# Mutating a minibinder against glutamyl-tRNA amidotransferase

The starting design was a 65-residue minibinder that rested two helices and an N-terminal loop against a helical, lysine-rich surface of glutamyl-tRNA amidotransferase from Bacilli.

Starting design: SPEYSPEDVALLGMLALAGDPAEGRRLMQELLKEVRPGSEQARIVRMYIAMLDEMVRLDEARRNQ

Target, possibly a single domain of the protein: MLKTEVFEQLKKAMKEKDILAKGVLTLLKSALDLAEKEKGAALTAEEEIAIVNREVKQTNQALEGAQKAERADLIEKEEAKLVLLKSFLPKQLSEQEIAEKLVAAGVEKGMNMGAAMKIAKPLLSGQAEGAVISKVVKSIIA

Computed backbone of the complex, before any changes:
């Protein structure tokens, strides 16, 4: 799935003459293919996400270097790369957004932890990690 | 809509060769539909499809031994 989307966006970047996107997407496609070759089987969605996150980490390191060098041109480029890479990641809710959804769904102070989690998990599945959900639930019900 | 350059289709072909041959072949067959028939780009895409076809046949032969 991710490989197909990356390839389609690469084709789009080529047609639009988007040099920065071409470079990022070429490297990402290559990283995915290399990881599959090393594994000897198709990647899981979690493994694909891990590869995107590795590219994000490397781009953040380059951004930090550009910031230390006070190179506004390089900062702009690295920030644009981050926007593109992050578009392949599942959207994760902030703790504030999680709290708002939980309160709207009826999680309130004094509620039993198990009862609150029975509300929280289906509501937030795929949008937040379980540890983060538990943390926010505990903060509401306390 | 803008057309792919010959260099762009060559890059896509090289990326298709680096991955799974059957998937690469499928991707290049779809790309062939997006390029002008008779163009240099079409010639390049067909060249990569032929290479990927051979790689698929070799993979199938090894799997069936």
């Amino acid at each position: 799935m991710l490989k197909t989307e990356v390839f389609e966006q690469l084709k789009k970047a080529m047609k639009e003459k988007d040099i920065l996107a071409k470079g990022v997407l070429t490297l990402l496609k290559s990283a995915l293919d290399l990881a599959e070759k090393e594994k000897g089987a198709a990647l899981t969605a979690e493994e694909e996400i891990a590869i995107v996150n590795r590219e994000v980490k490397q781009t953040n390191q380059a951004l930090e270097g550009a910031q230390k060098a006070e190179r506004a041109d390089l900062i702009e480029k690295e920030e644009a790369k981050l926007v593109l890479l992050k578009s392949f990641l599942p959207k994760q809710l902030s703790e504030q957004e999680i709290a708002e959804k939980l309160v709207a769904a009826g999680v309130e102070k004094g509620m039993n932890m198990g009862a609150a989690m029975k509300i929280a998990k289906p509501l937030l599945s795929g949008q937040a990690e379980g540890a983060v959900i538990s943390k926010v639930v505990k903060s509401i019900i306390a | 809509s803008p057309e792919y350059s010959p260099e762009d289709v060559a890059l896509l072909g090289m990326l298709a060769l680096a991955g799974d041959p059957a998937e690469g072949r499928r991707l290049m067959q779809e790309l062939l539909k997006e390029v002008r028939p008779g163009s240099e780009q079409a010639r390049i895409v067909r060249m990569y499809i032929a290479m990927l076809d051979e790689m698929v046949r070799l993979d199938e032969a090894r799997r069936n031994q």

All structures and effects on binding were computed with a model, and none was measured.

On the binder's first helix, L12 lay against target F7, L10, K11 and M14, with binder L11 also on M14 and binder L15 on target T26. Binder D8 touched M14 and formed a salt bridge with target K22, while binder A18 made a backbone hydrogen bond to target K37. In the binder's loop, P2 met target K15, and Y4 covered target K11, M14 and K15. From the second helix, L27 touched target F7, and E34 paired with target K11 and K15, close to the like charge of target E8.

Mutations always refer to the binder. Each mutant was compared with the working design, meaning the best design up to that point.

## L27Q

L27Q was predicted to improve binding. Glutamine kept the leucine's contact with target F7 and added a hydrogen bond to target K29. A site between an aromatic ring and a lysine plausibly suits a side chain with a nonpolar stem and a polar tip. Nearby, binder L11 reached target T26, and binder L15 shifted from T26 to target S30. This mutant became the working design.

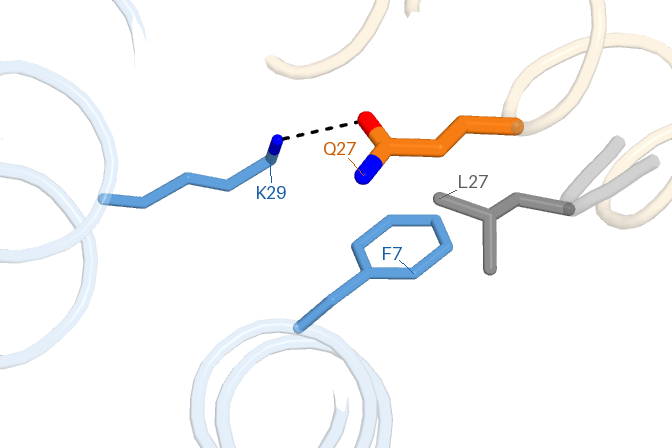
L27Q beside target F7 and K29, with the old side chain gray, the new one orange and target residues blue. Each close-up shows one of several predicted models, with close polar atoms joined by dashes; a bond that most other predictions lack is treated as absent in the text.

## D8M/L11A

Together, D8M and L11A were predicted to impair binding severely. Binder D8 had paired with target K22 and touched M14, while binder L11 had rested on target M14 and T26. Methionine carries no charge and alanine has little reach, so either could have been costly. The mutant could not be placed reliably on the target, leaving its contacts unknown.

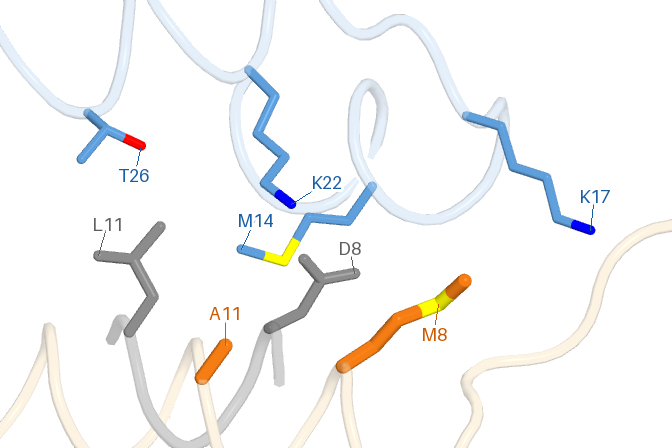
D8M/L11A with target M14, K17, K22 and T26.

## G19K

A large predicted impairment of binding followed from G19K. This loop glycine had only grazed target D33 and K37. Lysine formed a salt bridge with D33 but also approached the positive charges of target K3 and K29, and binder Q27 lost its hydrogen bond to K29. Repulsion may have outweighed the new pairing, or the loop may have needed glycine's backbone freedom.

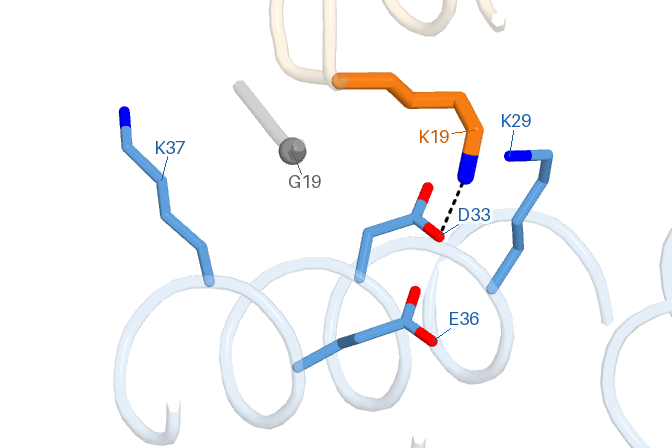
G19K with target K29, D33, E36 and K37.

## L11A

On its own, L11A was predicted to impair binding. Where leucine had covered target M14 and T26, alanine only brushed M14, and binder Y4 lost its contact with that methionine too. The short side chain probably left this patch poorly covered. The penalty was smaller than for D8M/L11A, suggesting that D8M had added damage of its own.

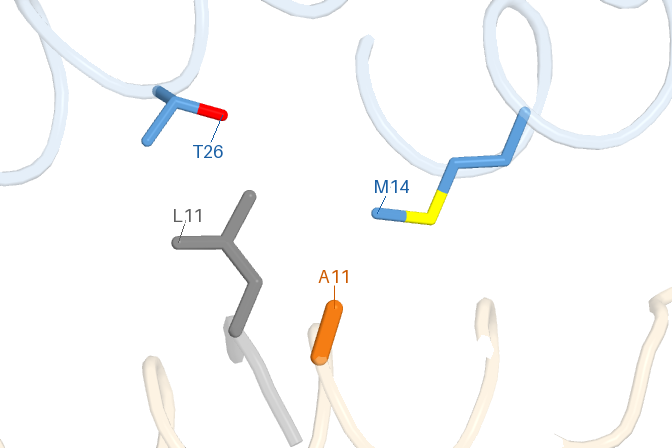
L11A next to target M14 and T26.

## L11E

L11E left predicted binding about the same, and the working design kept its leucine. Glutamate still lay against target M14, but exchanged the T26 contact for a salt bridge with target K22. Binder D8 in turn switched from K22 to target K17. Read alongside alanine, this suggests that reaching M14 mattered more at position 11 than being wholly hydrophobic.

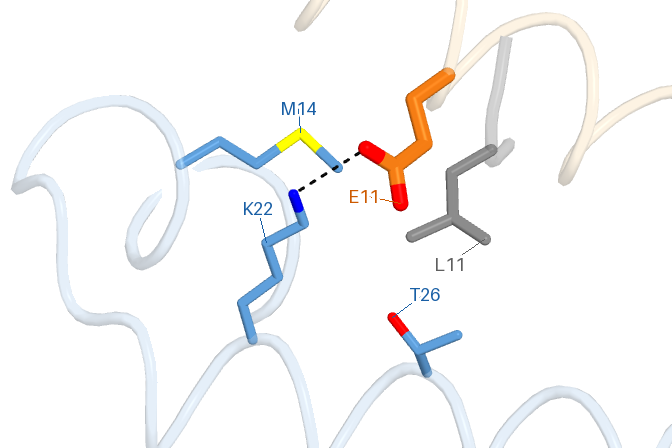
L11E with target M14, K22 and T26.

## L11R/L15F

The L11R/L15F mutant was predicted to impair binding greatly. Binder L11 had contacted target M14 and T26, and binder L15 had contacted target K29 and S30, but no dependable arrangement emerged for their replacements. Arginine could have been repelled by target K22, and phenylalanine could have crowded the helix, although the two effects could not be separated.

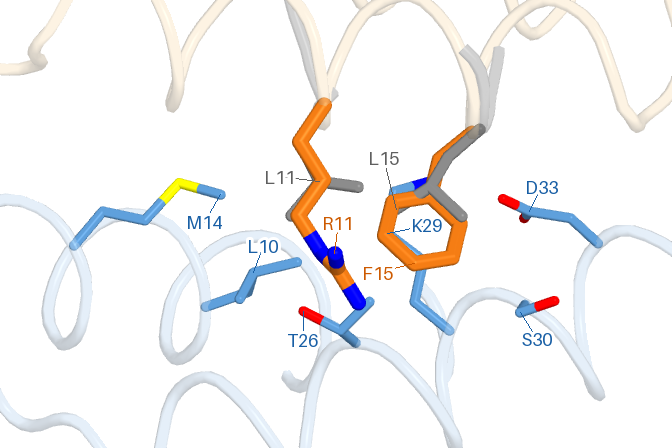
L11R/L15F laid onto the earlier design's pose, with target L10, M14, T26, K29, S30 and D33.

## L12F/E23K

Predicted binding was sharply impaired by L12F/E23K. In the working design, L12 nestled among target F7, L10 and M14, and binder E23 formed a salt bridge with target K3. The mutant's position was uncertain. A rigid ring may have been too large for the leucine's site, and the charge reversal would be expected to turn attraction to K3 into repulsion.

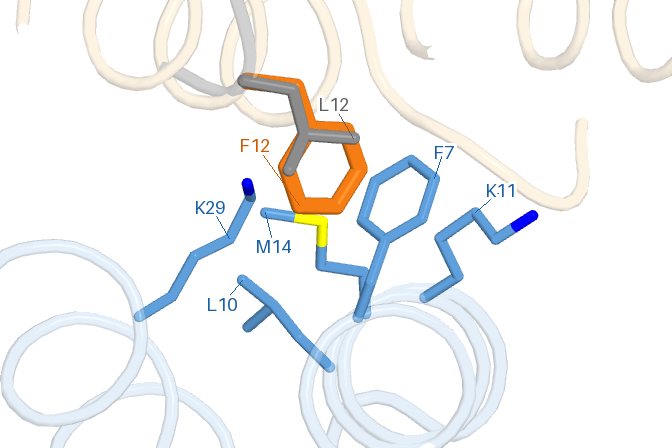
L12F overlaid on the earlier design's pose, with target F7, L10, K11, M14 and K29.

## D8L/Q27R

Combining D8L with Q27R was predicted to impair binding severely, and gave no trustworthy complex. Leucine removed the charge that had paired binder D8 with target K22. Arginine put a positive charge where binder Q27 had accepted a hydrogen bond from target K29. Both seem poor matches for lysine partners, so neither could be singled out.

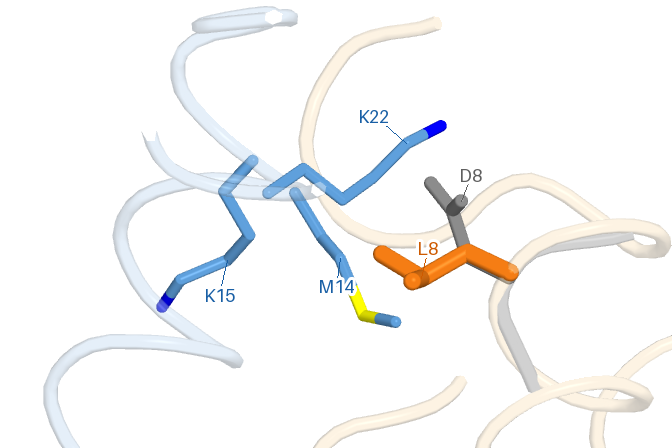
D8L placed on the earlier design's pose, with target M14, K15 and K22.

## D8Y

The single mutation D8Y was predicted to impair binding greatly. Aspartate had touched target M14 and paired with K22, whereas the tyrosine mutant had no well-defined placement. A change at position 8 was thus enough by itself to disrupt the modelled interface. Lost negative charge, shared with the methionine and leucine mutants, is the simplest inference, though bulk may have contributed.

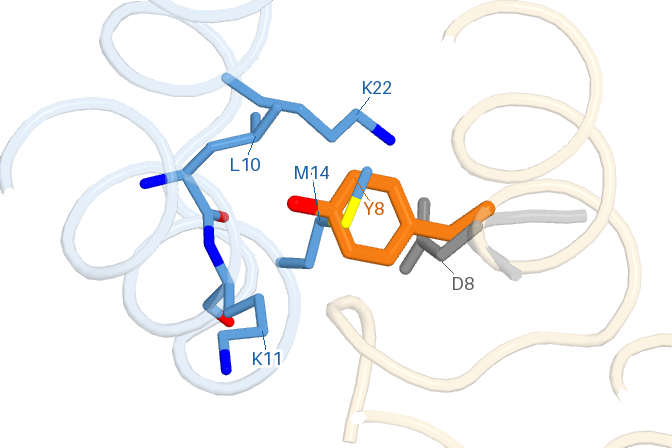
D8Y superimposed on the earlier design's pose, with target L10, K11, M14 and K22.

## G19A/Q27R

With G19A/Q27R, computed binding was again heavily impaired. Alanine settled against target D33, which glycine had scarcely reached. Arginine kept the contact with target F7 and formed a salt bridge with D33, but replaced the hydrogen bond to target K29 with a clash of like charges. Binder L15 also lost K29, and binder E23 lost target K3. As with G19K, a gain at D33 came with positive charge near K29 and removal of the glycine, either of which might explain the result.

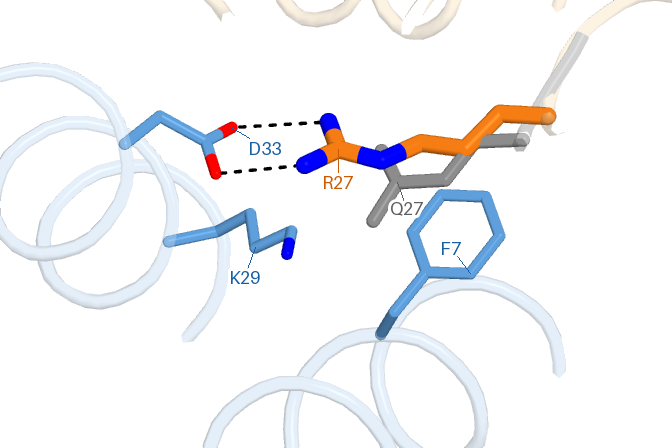
Q27R with target F7, K29 and D33.

## Y4E/L15Y

Y4E/L15Y was predicted to impair binding by a wide margin. It removed the ring that had covered target K11, M14 and K15, and introduced one where binder L15 had met target K29 and S30. No reliable new contacts could be assigned. Both mutants with an aromatic residue at position 15 had fared badly, hinting at limited room, but each carried a second mutation.

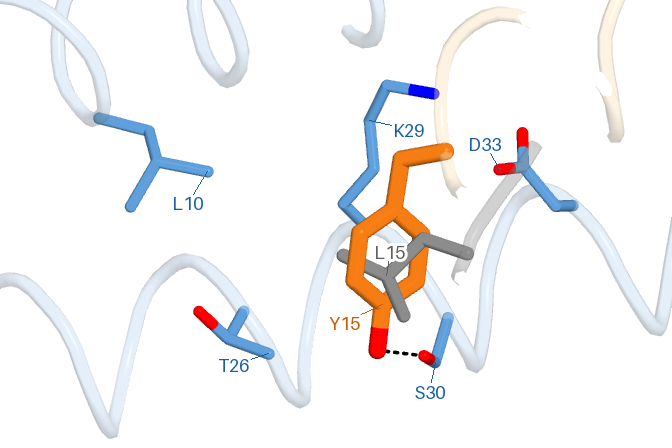
L15Y with target L10, T26, K29, S30 and D33.

## L15N/Q27W

Little change in binding was predicted for L15N/Q27W, and it was not kept. Asparagine touched target F7 and K29 and hydrogen bonded to K29 through both side chain and backbone. Tryptophan spread over target K3, T4, F7 and K29, with a hydrogen bond to T4 in place of glutamine's to K29. Meanwhile binder L11 lost target T26, and binder E34 lost its salt bridge with target K15. The gains and losses may have cancelled.

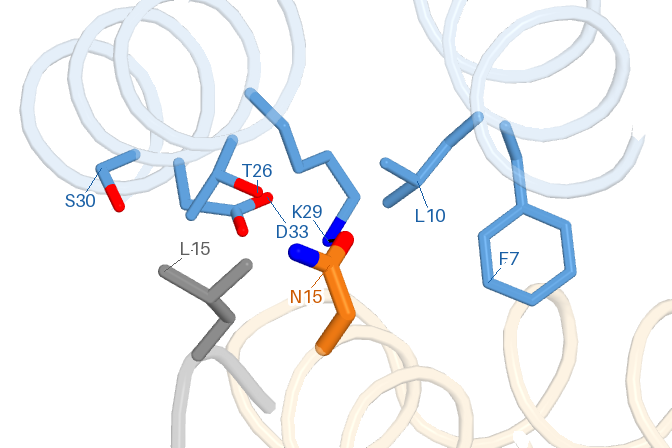
L15N with target F7, L10, T26, K29, S30 and D33.

## A18G

A18G was predicted to improve binding. Neither residue did much at the interface, with alanine skimming target K37 and glycine skimming target D33. Elsewhere, binder L12 regained target K11, and binder L15 moved from target S30 to T26 and made a backbone hydrogen bond to K29. Binder L11 lost T26, and binder E23 lost target K3. Glycine may have let the end of the first helix settle differently, but the contacts offer no clear explanation. A18G joined L27Q in the working design.

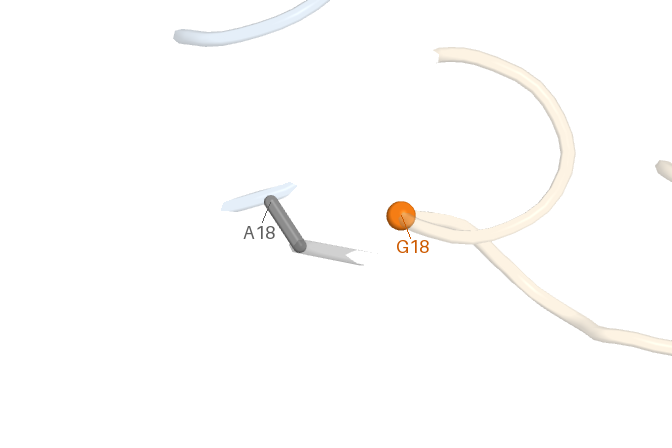
A18G, with no target residue near enough to be drawn.

## D8V/G18H

The pair D8V/G18H was predicted to impair binding severely, with no credible placement on the target. Valine could not replace the salt bridge from binder D8 to target K22, and it is also a poor helix former. Histidine added bulk where glycine had sat lightly by target D33. The earlier results at position 8 make D8V a likely contributor, while the effect of G18H remained unresolved.

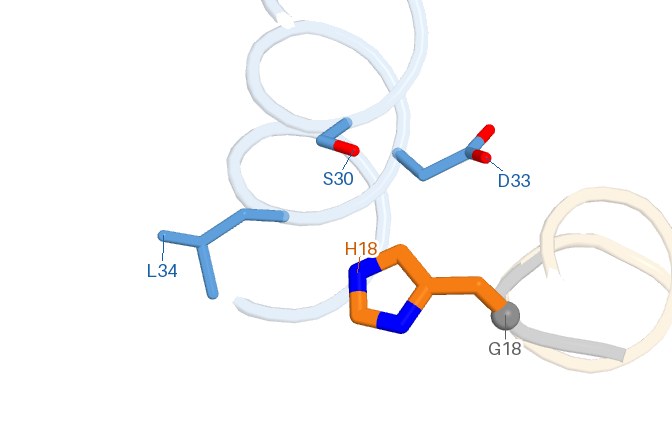
G18H laid onto the earlier design's pose, with target S30, D33 and L34.

## Q27F

Q27F impaired predicted binding. Phenylalanine lay against target F7 just as glutamine had. Binder E23 recovered its salt bridge with target K3 but also approached the like charge of target E36. These contacts explain little, though glutamine had now outperformed both leucine and phenylalanine, consistent with a preference for a polar tip near target K29.

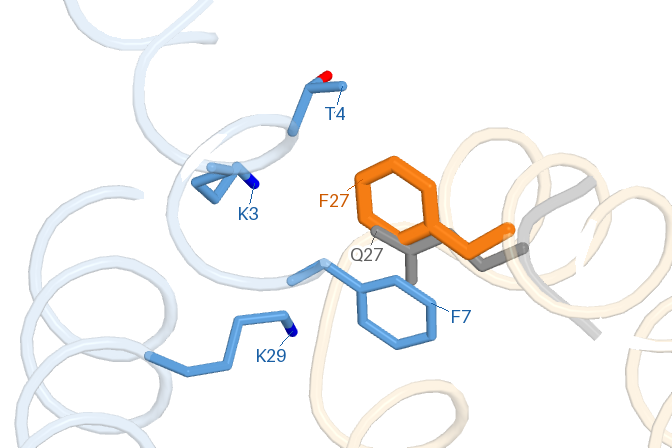
Q27F with target K3, T4, F7 and K29.

## L12P

For L12P, the prediction was greatly impaired binding. Leucine had contacted target F7, L10, K11 and M14, of which proline retained only M14. Binder L11 also came off M14, and binder L15 lost its backbone hydrogen bond to target K29. Proline lacks the amide hydrogen that a helix needs, so it probably distorted the first helix as well as emptying the hydrophobic site.

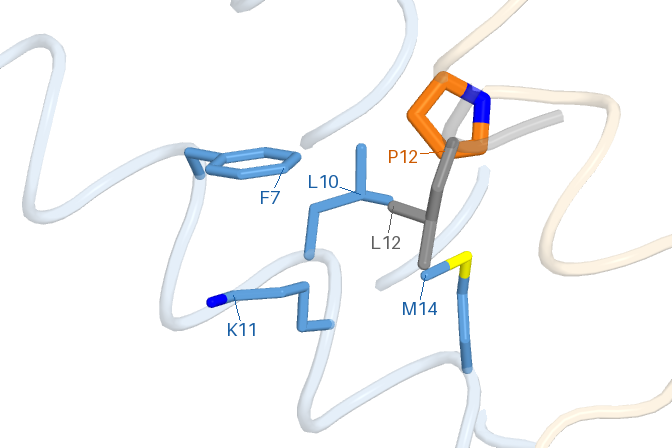
L12P with target F7, L10, K11 and M14.

## D20P/Q29R

D20P/Q29R was predicted to improve binding. Binder D20 had made no lasting contact, whereas proline lay against target E36 and K37. Binder position 29 had no consistent target partner as either glutamine or arginine. Binder L11, L15 and E23 regained target T26, S30 and K3, respectively, while binder L12 lost target K11 and L15 lost its backbone bond to target K29.

In a loop, proline may steady a useful turn, and here it also removed a negative charge near acidic target residues. That makes D20P the more visible contributor, but neither mutation was tested alone. Both entered the working design.

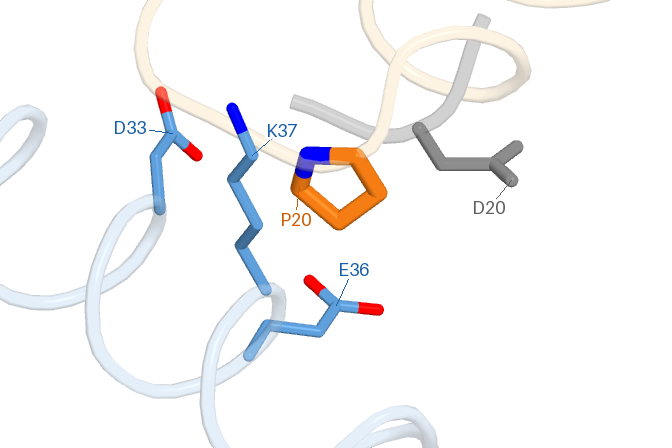
D20P with target D33, E36 and K37.

## Y4E

Binding was predicted to be impaired by Y4E, so tyrosine stayed. Its ring had stretched across target K11, M14 and K15. Glutamate formed a salt bridge with K15 and still lay against it, but gave up K11 and M14. Covering the methionine and the lysines' nonpolar stems was apparently worth more than the added charge pair.

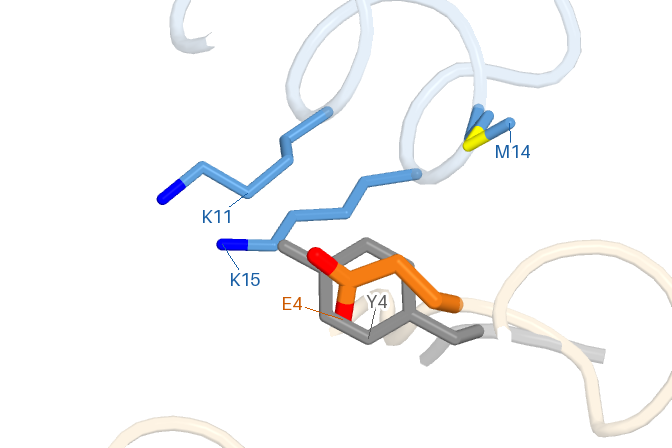
Y4E with target K11, M14 and K15.

## The final design: A18G/D20P/L27Q/Q29R

The best design carried A18G/D20P/L27Q/Q29R. It was predicted to bind far better than the starting design, and its interface was modelled with confidence.

Final sequence: SPEYSPEDVALLGMLALGGPPAEGRRQMRELLKEVRPGSEQARIVRMYIAMLDEMVRLDEARRNQ

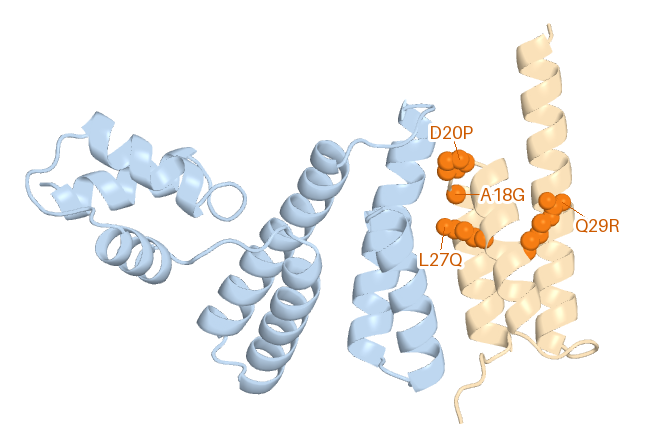
The whole final complex, with the target pale blue, the binder pale orange and side chains that differ from the start as orange spheres.

## What this target wants from a binder

The predictions favor nonpolar coverage of target F7, L10 and M14, surrounded by partners for the target's lysines. On the binder, that means leucine at 12 in an intact helix, a broad ring such as tyrosine at 4, and a side chain at 11 long enough to reach M14. Leucine at 15 extends the coverage to target T26, K29 and S30.

Around this core, the favored binder keeps aspartate at 8 for target K22, glutamate at 23 for target K3, and glutamate at 34 for target K11 and K15, although position 34 was never varied. Glutamine at 27 suits both target F7 and K29. Where the binder's first helix turns into the loop, the predictions favor glycines at 18 and 19, and proline at 20 as tested together with arginine at 29.

They argue against removing the acid at binder position 8, shortening 11 to alanine, putting proline at 12, or trading the ring at 4 for an acid. Purely hydrophobic residues at 27 and positive charge near target K3 and K29 were also disfavored, as, less certainly, were aromatic rings at 12 and 15. A new salt bridge was no guarantee of better predicted binding when it came with repulsion or lost packing.